# A nanobody against an HMA domain, one variant at a time

Our target was an HMA domain-containing protein from a Candidatus Dojkabacteria bacterium, possibly just one domain of it: MEKTIKVNGMHCNACVMLIRIELEENGFEKNIDSINLLEDNKGQVKVINIKDEDETKIISLINNLDNYEVI

We began with this nanobody, numbered sequentially along the chain: QVQLVESGGGLVQPGGSLRLSCAASGFTGGFLAMGWYRQAPGKQRELVARFRIFAGTQYADSVKGRFTISGDNAKNTVYLQMNSLKPEDTAVYYCNAYTFNEYNLDRYDQYWGQGTQVTVSS

This is the structural model for those sequences.
């Protein structure tokens, strides 16, 4: 399953790296397709080869970071 | 060359306190994250506490309310104040840092100190 997760609060490459670090430390390294900045302090996280329960975990990991919010 | 040097470990009684220090040297860029992990005998290394640029401070649930991470940006040093220590806190504590990769901004580099032993025992 593939999903695109939209994230508020992403404004620089450090934001991309912090999300990447968080996902990789929690076992999702091979599930990251891309993490990209968008306009208006937003970004997107594209994930692949996940189950519905994995999406919930990934969203929770991102939302537990200060200053970031899944939209 | 990046170096992380821990200090402050030792033997302490249950209920006691220790303060760990980690001094970073040899890097030319900013940190993405810096903090502490620990590894007890027979267990996997686990996060204890860390600062993250733009993402706040993270603590393991097992140490919340007892441990406090702080930093001195002028000295490139982070501290771990450990209060109300328990025997299960016995471990080697490692300083850790994530930085941008110098050659590929889509990647990060990770650095570890050599570790400092904390033993909580009567």
């Amino acid at each position: 399953m593939e999903k695109t997760i939209k994230v508020n609060g992403m404004h620089c490459n450090a934001c991309v790296m912090l999300i990447r670090i968080e996902l990789e430390e929690n076992g999702f390294e091979k599930n990251i397709d891309s993490i990209n900045l968008l306009e208006d302090n937003k970004g997107q996280v594209k994930v692949i080869n996940i189950k519905d329960e994995d999406e919930t975990k990934i969203i929770s990991l991102i939302n537990n970071l200060d200053n970031y919010e899944v939209i | 060359q990046v170096q992380l040097v821990e200090s402050g470990g030792g033997l302490v009684q249950p209920g006691g306190s220790l303060r760990l220090s980690c001094a970073a040297s040899g890097f030319t860029g900013g940190f993405l994250a810096m903090g502490w992990y620990r590894q007890a005998p027979g267990k996997q290394r686990e996060l204890v506490a860390r600062f993250r640029i733009f993402a706040g401070t993270q603590y393991a649930d097992s140490v919340k309310g007892r441990f406090t991470i702080s930093g001195d940006n002028a000295k490139n040093t982070v501290y771990l104040q450990m209060n109300s220590l328990k025997p299960e806190d016995t471990a080697v504590y490692y300083c850790n840092a994530y930085t941008f990769n110098e050659y590929n901004l889509d990647r990060y580099d990770q650095y570890w100190g050599q570790g400092t032993q904390v033993t909580v025992s009567s």

The site centred on a helical surface of the target, running from Asn13 and Ala14, past the hydrophobic Met17, Leu18 and Ile21, to the acidic Glu22, Glu24 and Glu25. Alongside lay Asn64 to Tyr68, where a helix gave way to a loop.

The nanobody set Leu32 of CDR1 against the hydrophobic patch and reached the target's Glu25 with framework Tyr37. CDR2 stretched from the acidic patch to the loop, while CDR3 lay along the helix. Every structure and every shift in binding here came from computation, and none was checked by experiment. Each variant was built on and compared with the best design so far, which we'll call the baseline.

## CDR2, from the acidic patch to the target loop

We started with R50K+T57V, and the modelled interaction stayed about the same. The binder's Arg50 had formed salt bridges with the target's Glu22 and Glu25, whereas lysine kept only the one to Glu25. Binder Thr57 had just grazed target Asp66, and valine found no lasting partner. The starting design remained the baseline.

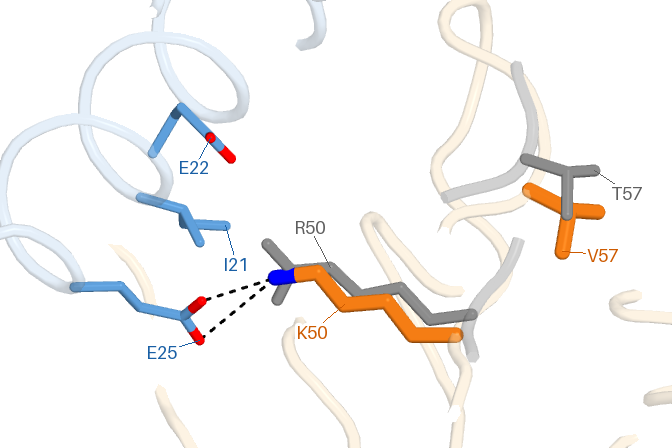
R50K+T57V, with old side chains in gray, new ones in orange, and target Ile21, Glu22 and Glu25 in blue. These views use one predicted model apiece and draw its polar contacts as dashes; the text counts only contacts that most of the models share.

Next came F54L, with no real change in predicted strength. The binder's Phe54 had rested against target His11, Cys12 and Ala14. Leucine gave up that packing but kept the backbone hydrogen bond to target Asn67, suggesting that the ring was dispensable. The baseline stood.

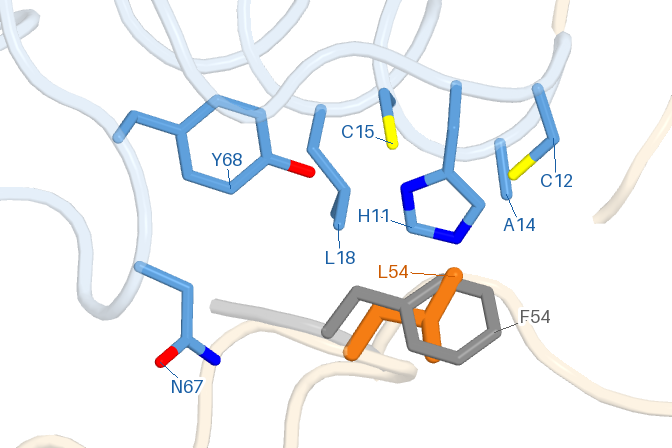
F54L beside target His11, Cys12, Ala14 and Asn67.

## The edges of the site, at target Asp66 and Asn13

G56D+L105H left the modelled interaction where it was. The new aspartate packed against the target's Asp66, which glycine had hardly reached, but bringing negative charges together may have cancelled any benefit. In CDR3, His105 made the same backbone hydrogen bond to target Asn13 that leucine had. Neither mutation was kept.

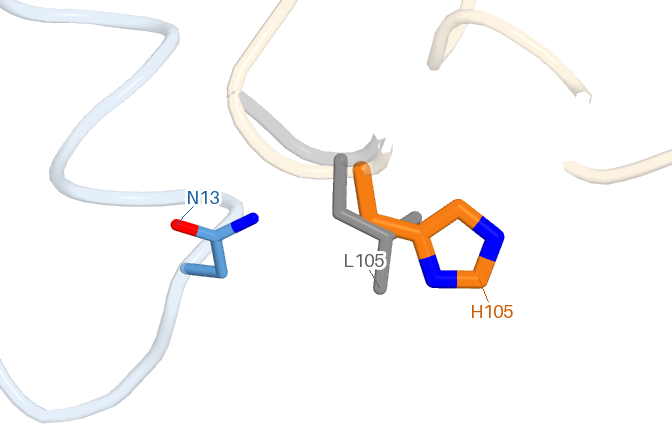
L105H beside target Asn13.

With A55N, predicted binding again held level. The binder's Ala55 had only brushed the target, while asparagine hydrogen-bonded to the backbone of target Asp66 and leaned on Tyr68. Elsewhere, binder Phe100 lost its packing against target Met17. New local contacts did not add up to an overall gain, and alanine stayed.

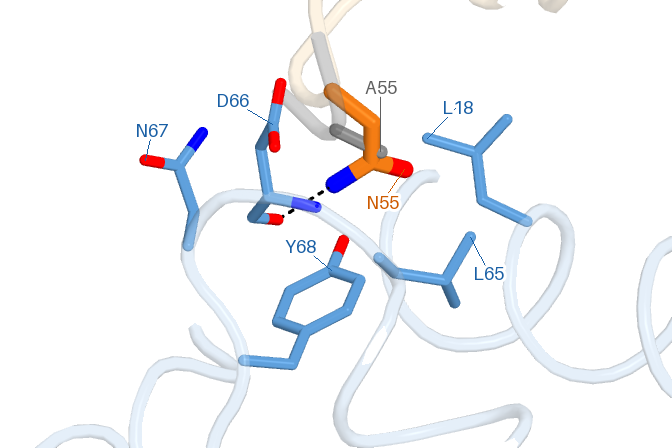
A55N among target Leu18, Leu65, Asp66 and Tyr68.

L105T+R107K made no appreciable difference to the modelled interaction and was set aside. Threonine preserved the bond to target Asn13, as we might expect of a bond made through the binder's backbone. Binder Lys107, like the arginine before it, only skimmed target Met17.

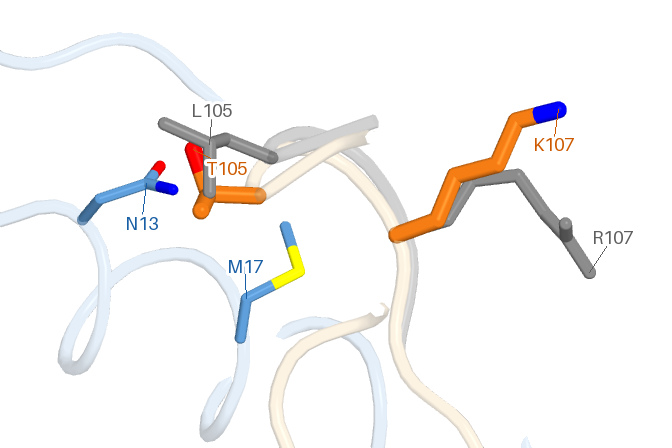
L105T+R107K near target Asn13 and Met17.

## Salt bridges and hydrogen bonds in CDR2

R50K on its own left the predicted strength essentially unchanged. Lysine again held the target's Glu25 and released Glu22, while binder Arg52 picked up packing against target Leu65. Arginine's broad charged group can span neighbouring carboxylates, but that seemed unnecessary here. The baseline kept Arg50.

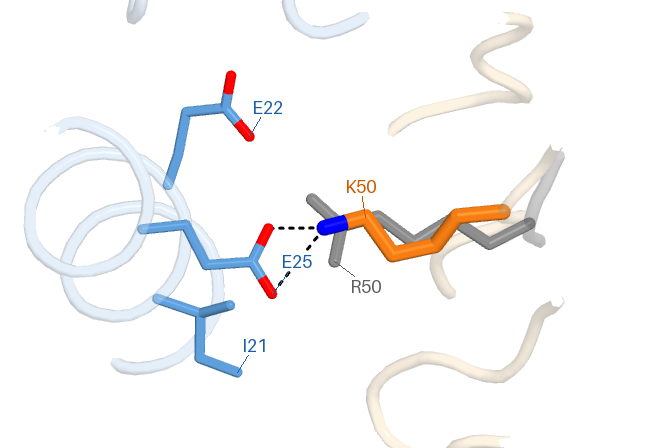
R50K facing target Ile21, Glu22 and Glu25.

Then came F54L+G56S, and the modelled interaction got stronger. Where glycine had scarcely met the target's Asp66, serine packed against it and formed a hydrogen bond. Binder Leu54 lacked the old ring's packing but made backbone hydrogen bonds to target Tyr68 as well as Asn67. Binder Phe100, meanwhile, lost its packing against target Asn13 and Met17.

Because F54L alone had been neutral, the gain probably came from serine or from the pairing. A small, uncharged hydroxyl plausibly suited an acidic neighbour better than the earlier aspartate had. This variant became the baseline.

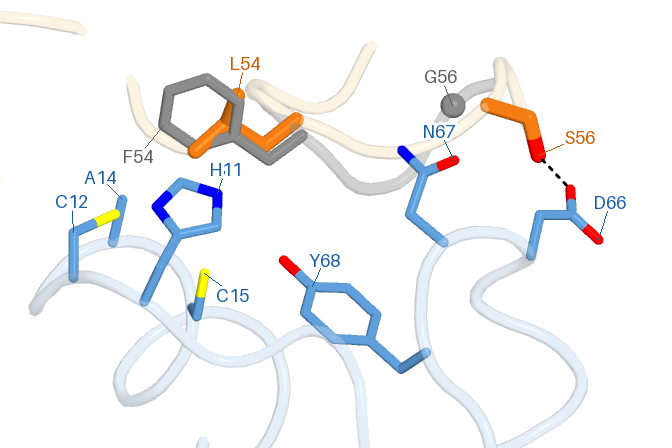
F54L+G56S with target Ala14, Asp66, Asn67 and Tyr68.

## Along the target helix

Y98H neither strengthened nor weakened the modelled interaction. The binder's Tyr98 had packed against target Ile21 and hydrogen-bonded to Glu25. Histidine kept only the packing, while binder Ser56 gained a backbone hydrogen bond to target Asp66. The tyrosine's hydrogen bond therefore looked expendable, though the baseline did not change.

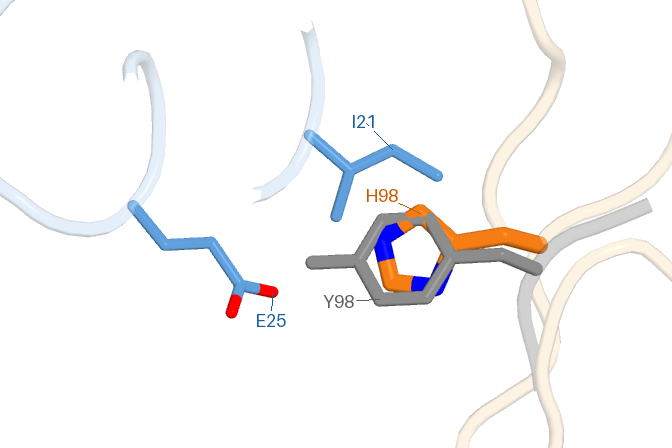
Y98H beside target Ile21 and Glu25.

With R52Y, the modelled interaction grew stronger. The binder's Arg52 had packed against target Leu18. Tyrosine extended that contact to Ile21, Glu22 and Leu65 and hydrogen-bonded to Glu22. Other binder residues also gained packing, Leu32 against target Leu18, Arg50 against Glu25 and Ala55 against Leu65, although binder Tyr108 lost contact with target Met17.

The likely reason was a matched surface: a ring for the hydrophobic residues and a hydroxyl for the acid beside them. Tyr52 joined the baseline.

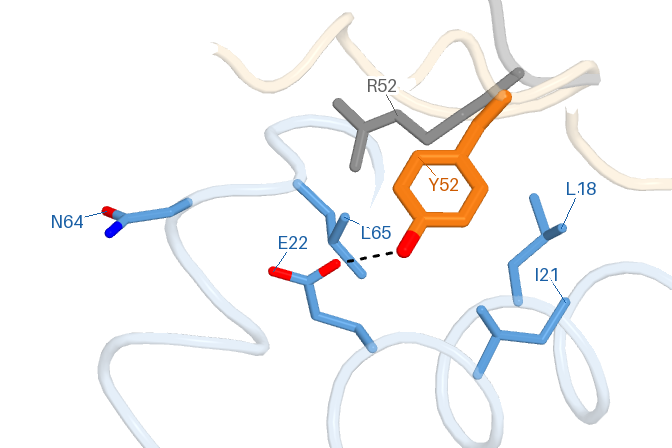
R52Y among target Leu18, Ile21, Glu22 and Leu65.

F100W brought no net change in predicted binding and was not adopted. In this baseline, binder Phe100 lay against target Asn13, Ala14 and Met17, and the larger ring covered the same residues. Binder Tyr108 regained Met17, but backbone hydrogen bonds from binder Leu105 to target Asn13 and from binder Asp106 to target Arg20 disappeared.

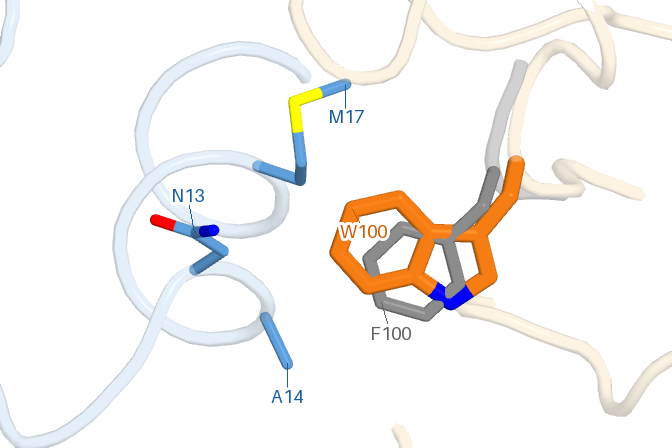
F100W against target Asn13, Ala14 and Met17.

## The CDR2 turn and the CDR3 rings

L54H weakened the modelled interaction, so leucine stayed. Histidine retained the backbone hydrogen bonds to target Asn67 and Tyr68, but binder Ser56 lost a hydrogen bond to the backbone of target Asn64. Since phenylalanine and leucine had performed alike, this position may have preferred a nonpolar side chain, although the contacts did not settle the matter.

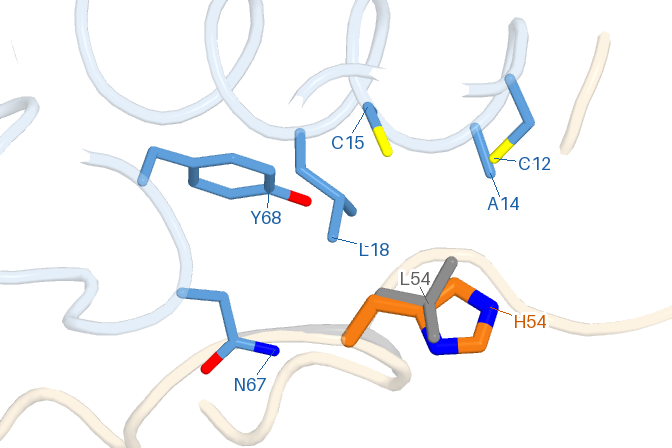
L54H near target Cys12, Ala14, Asn67 and Tyr68.

For T57P+Y98F, the modelled interaction came out stronger, and both mutations entered the baseline. Binder Phe98 kept tyrosine's packing against target Ile21 and Glu25 without the hydrogen bond. Binder Pro57, like threonine, had no persistent contact, and neighbouring Ser56 lost hydrogen bonds to the target backbone at Asn64 and Leu65.

These contacts did not explain the gain. Proline may have stiffened CDR2, or removing the hydroxyl may have made the ring easier to bury, but neither mutation was tested alone.

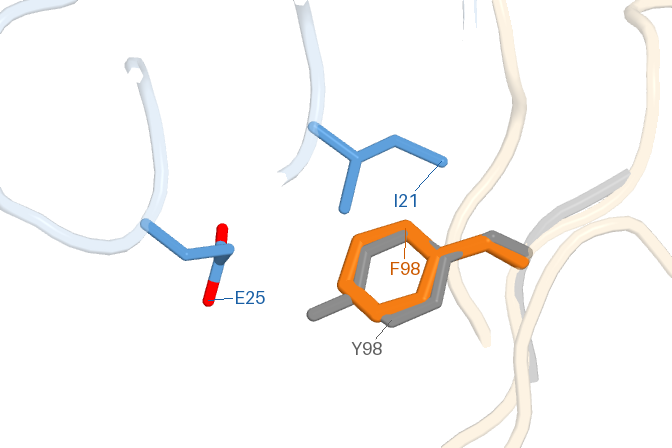
Y98F beside target Ile21 and Glu25.

F100W+D106L came out level with the baseline in predicted strength. Tryptophan again covered the same target Asn13, Ala14 and Met17 as phenylalanine. Binder position 106 stayed on the fringe of target Met17 and Arg20, whether acidic or hydrophobic. Neither mutation went forward.

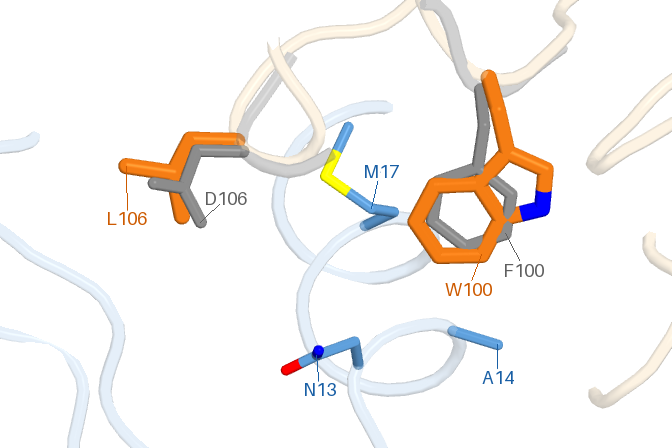
F100W+D106L with target Asn13, Ala14 and Met17.

F31I+F100W likewise left the modelled interaction, and the baseline, as they were. Neither side chain at binder position 31 engaged the target consistently. Tryptophan reproduced phenylalanine's packing, while binder Leu32 lost contact with target Ala14 and binder Leu105 lost its bond to target Asn13. In none of its settings had the larger ring delivered a gain.

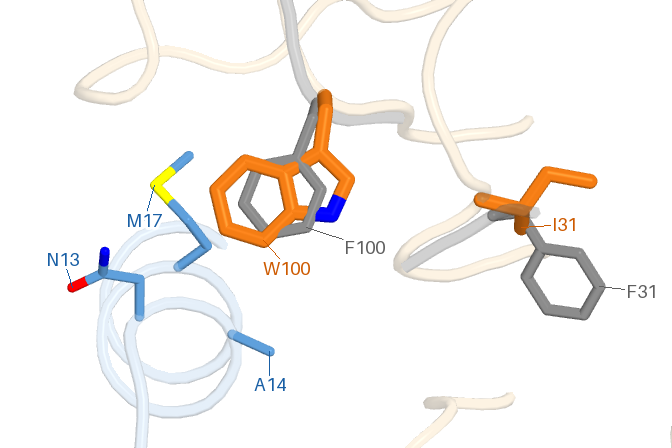
F31I+F100W with target Asn13, Ala14 and Met17.

## Around target Leu18, Ile21 and Leu65

A55W+F98V made the modelled interaction far weaker and was dropped. Binder Ala55 had sat against target Leu65, and binder Phe98 against target Ile21 and Glu25. The variant could not be placed reliably on the target, so we had no new contacts to read. Tryptophan may have crowded the CDR2 turn, valine may have left a gap at the helix, or both.

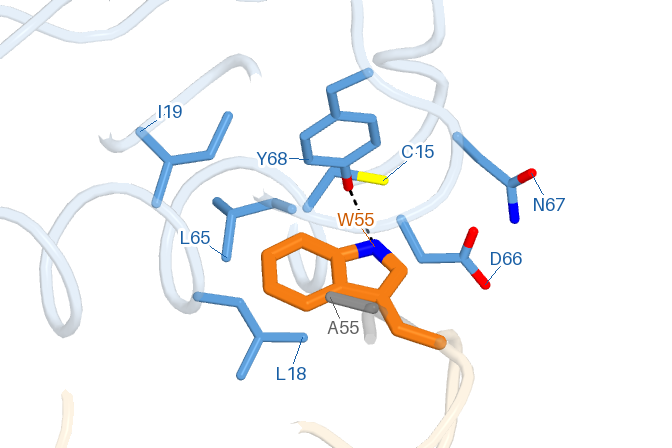
A55W with target Leu18, Leu65, Asp66 and Tyr68.

With L32Y+A55Q, the modelled interaction also weakened sharply. Binder Tyr32 touched the same target residues as leucine: Ala14, Met17, Leu18 and Ile21. Binder Gln55 reached beyond target Leu65 to Leu18 and Asp66, hydrogen-bonding to the latter's backbone.

However, the binder's backbone bonds from Leu54 to target Asn67 and Tyr68, and from Ser56 to target Leu65, were lost, even as Ser56 gained one to Asp66. Extra bulk at either position may have shifted CDR2 along the target loop. The baseline was retained.

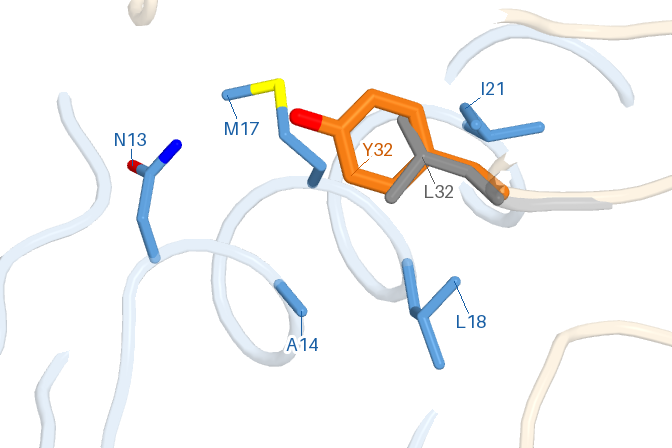
L32Y against target Ala14, Met17, Leu18 and Ile21.

Y52R, which restored the original residue, gave a much weaker modelled interaction. Arginine formed a salt bridge with target Glu22 but surrendered tyrosine's hydrogen bonds to that residue and its packing across Leu18, Ile21, Glu22 and Leu65. Binder Leu32 also lost target Leu18, and binder Arg50 lost its salt bridge to Glu22 and its packing against Glu25. A complementary charge apparently could not replace a well-fitted ring, and Tyr52 stayed.

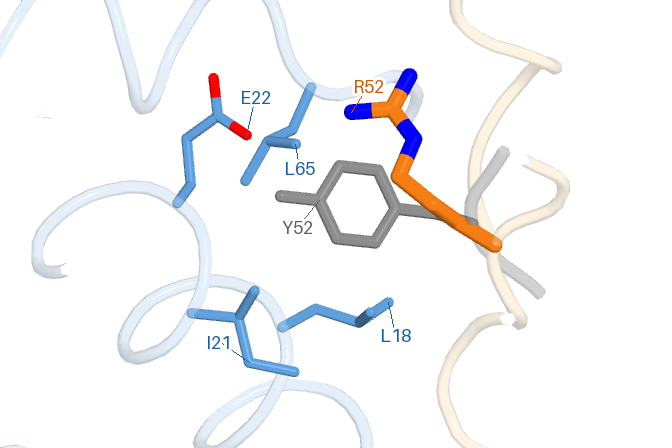
Y52R among target Leu18, Ile21, Glu22 and Leu65.

## The interface as a whole

The best design carried R52Y+F54L+G56S+T57P+Y98F: QVQLVESGGGLVQPGGSLRLSCAASGFTGGFLAMGWYRQAPGKQRELVARFYILASPQYADSVKGRFTISGDNAKNTVYLQMNSLKPEDTAVYYCNAFTFNEYNLDRYDQYWGQGTQVTVSS

Its modelled interaction was far stronger than the starting design's, though the predicted interface earned only moderate confidence.

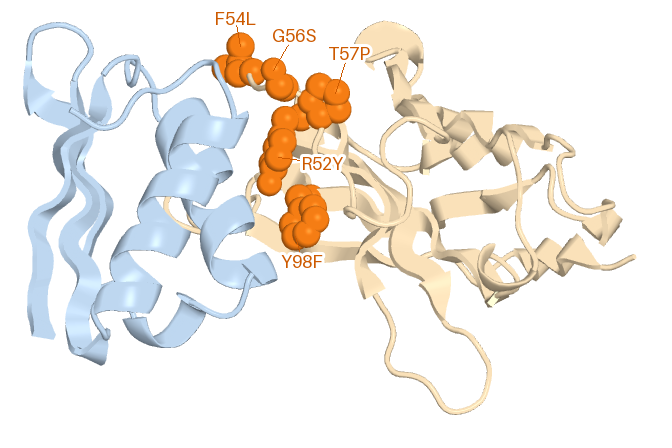
The final complex, with the target in pale blue, the binder in pale orange, and side chains that differ from the start as orange spheres.

So what did this target want from a binder? Most clearly, the predictions favored tyrosine at binder position 52, covering target Leu18, Ile21 and Leu65 while hydrogen-bonding to Glu22. The binder's Leu32, Phe98 and Phe100 supplied further nonpolar packing along the helix. Its Tyr37, Arg50 and Tyr108 met the target's glutamates with hydroxyls and a positive charge, although those tyrosines were never varied.

At the target loop, the predictions favored a compact CDR2 turn with its backbone hydrogen bonds intact: a nonpolar Leu54, a small Ala55, and Ser56 offering a hydroxyl to target Asp66. The binder's Pro57 and Phe98 were favored as a pair.

The substitutions to avoid in the binder were arginine at 52 and histidine at 54, along with the pairs that combined a large residue at 55 with tyrosine at 32 or valine at 98. Variants that enlarged Phe100 or altered positions 105 to 107 brought no predicted benefit.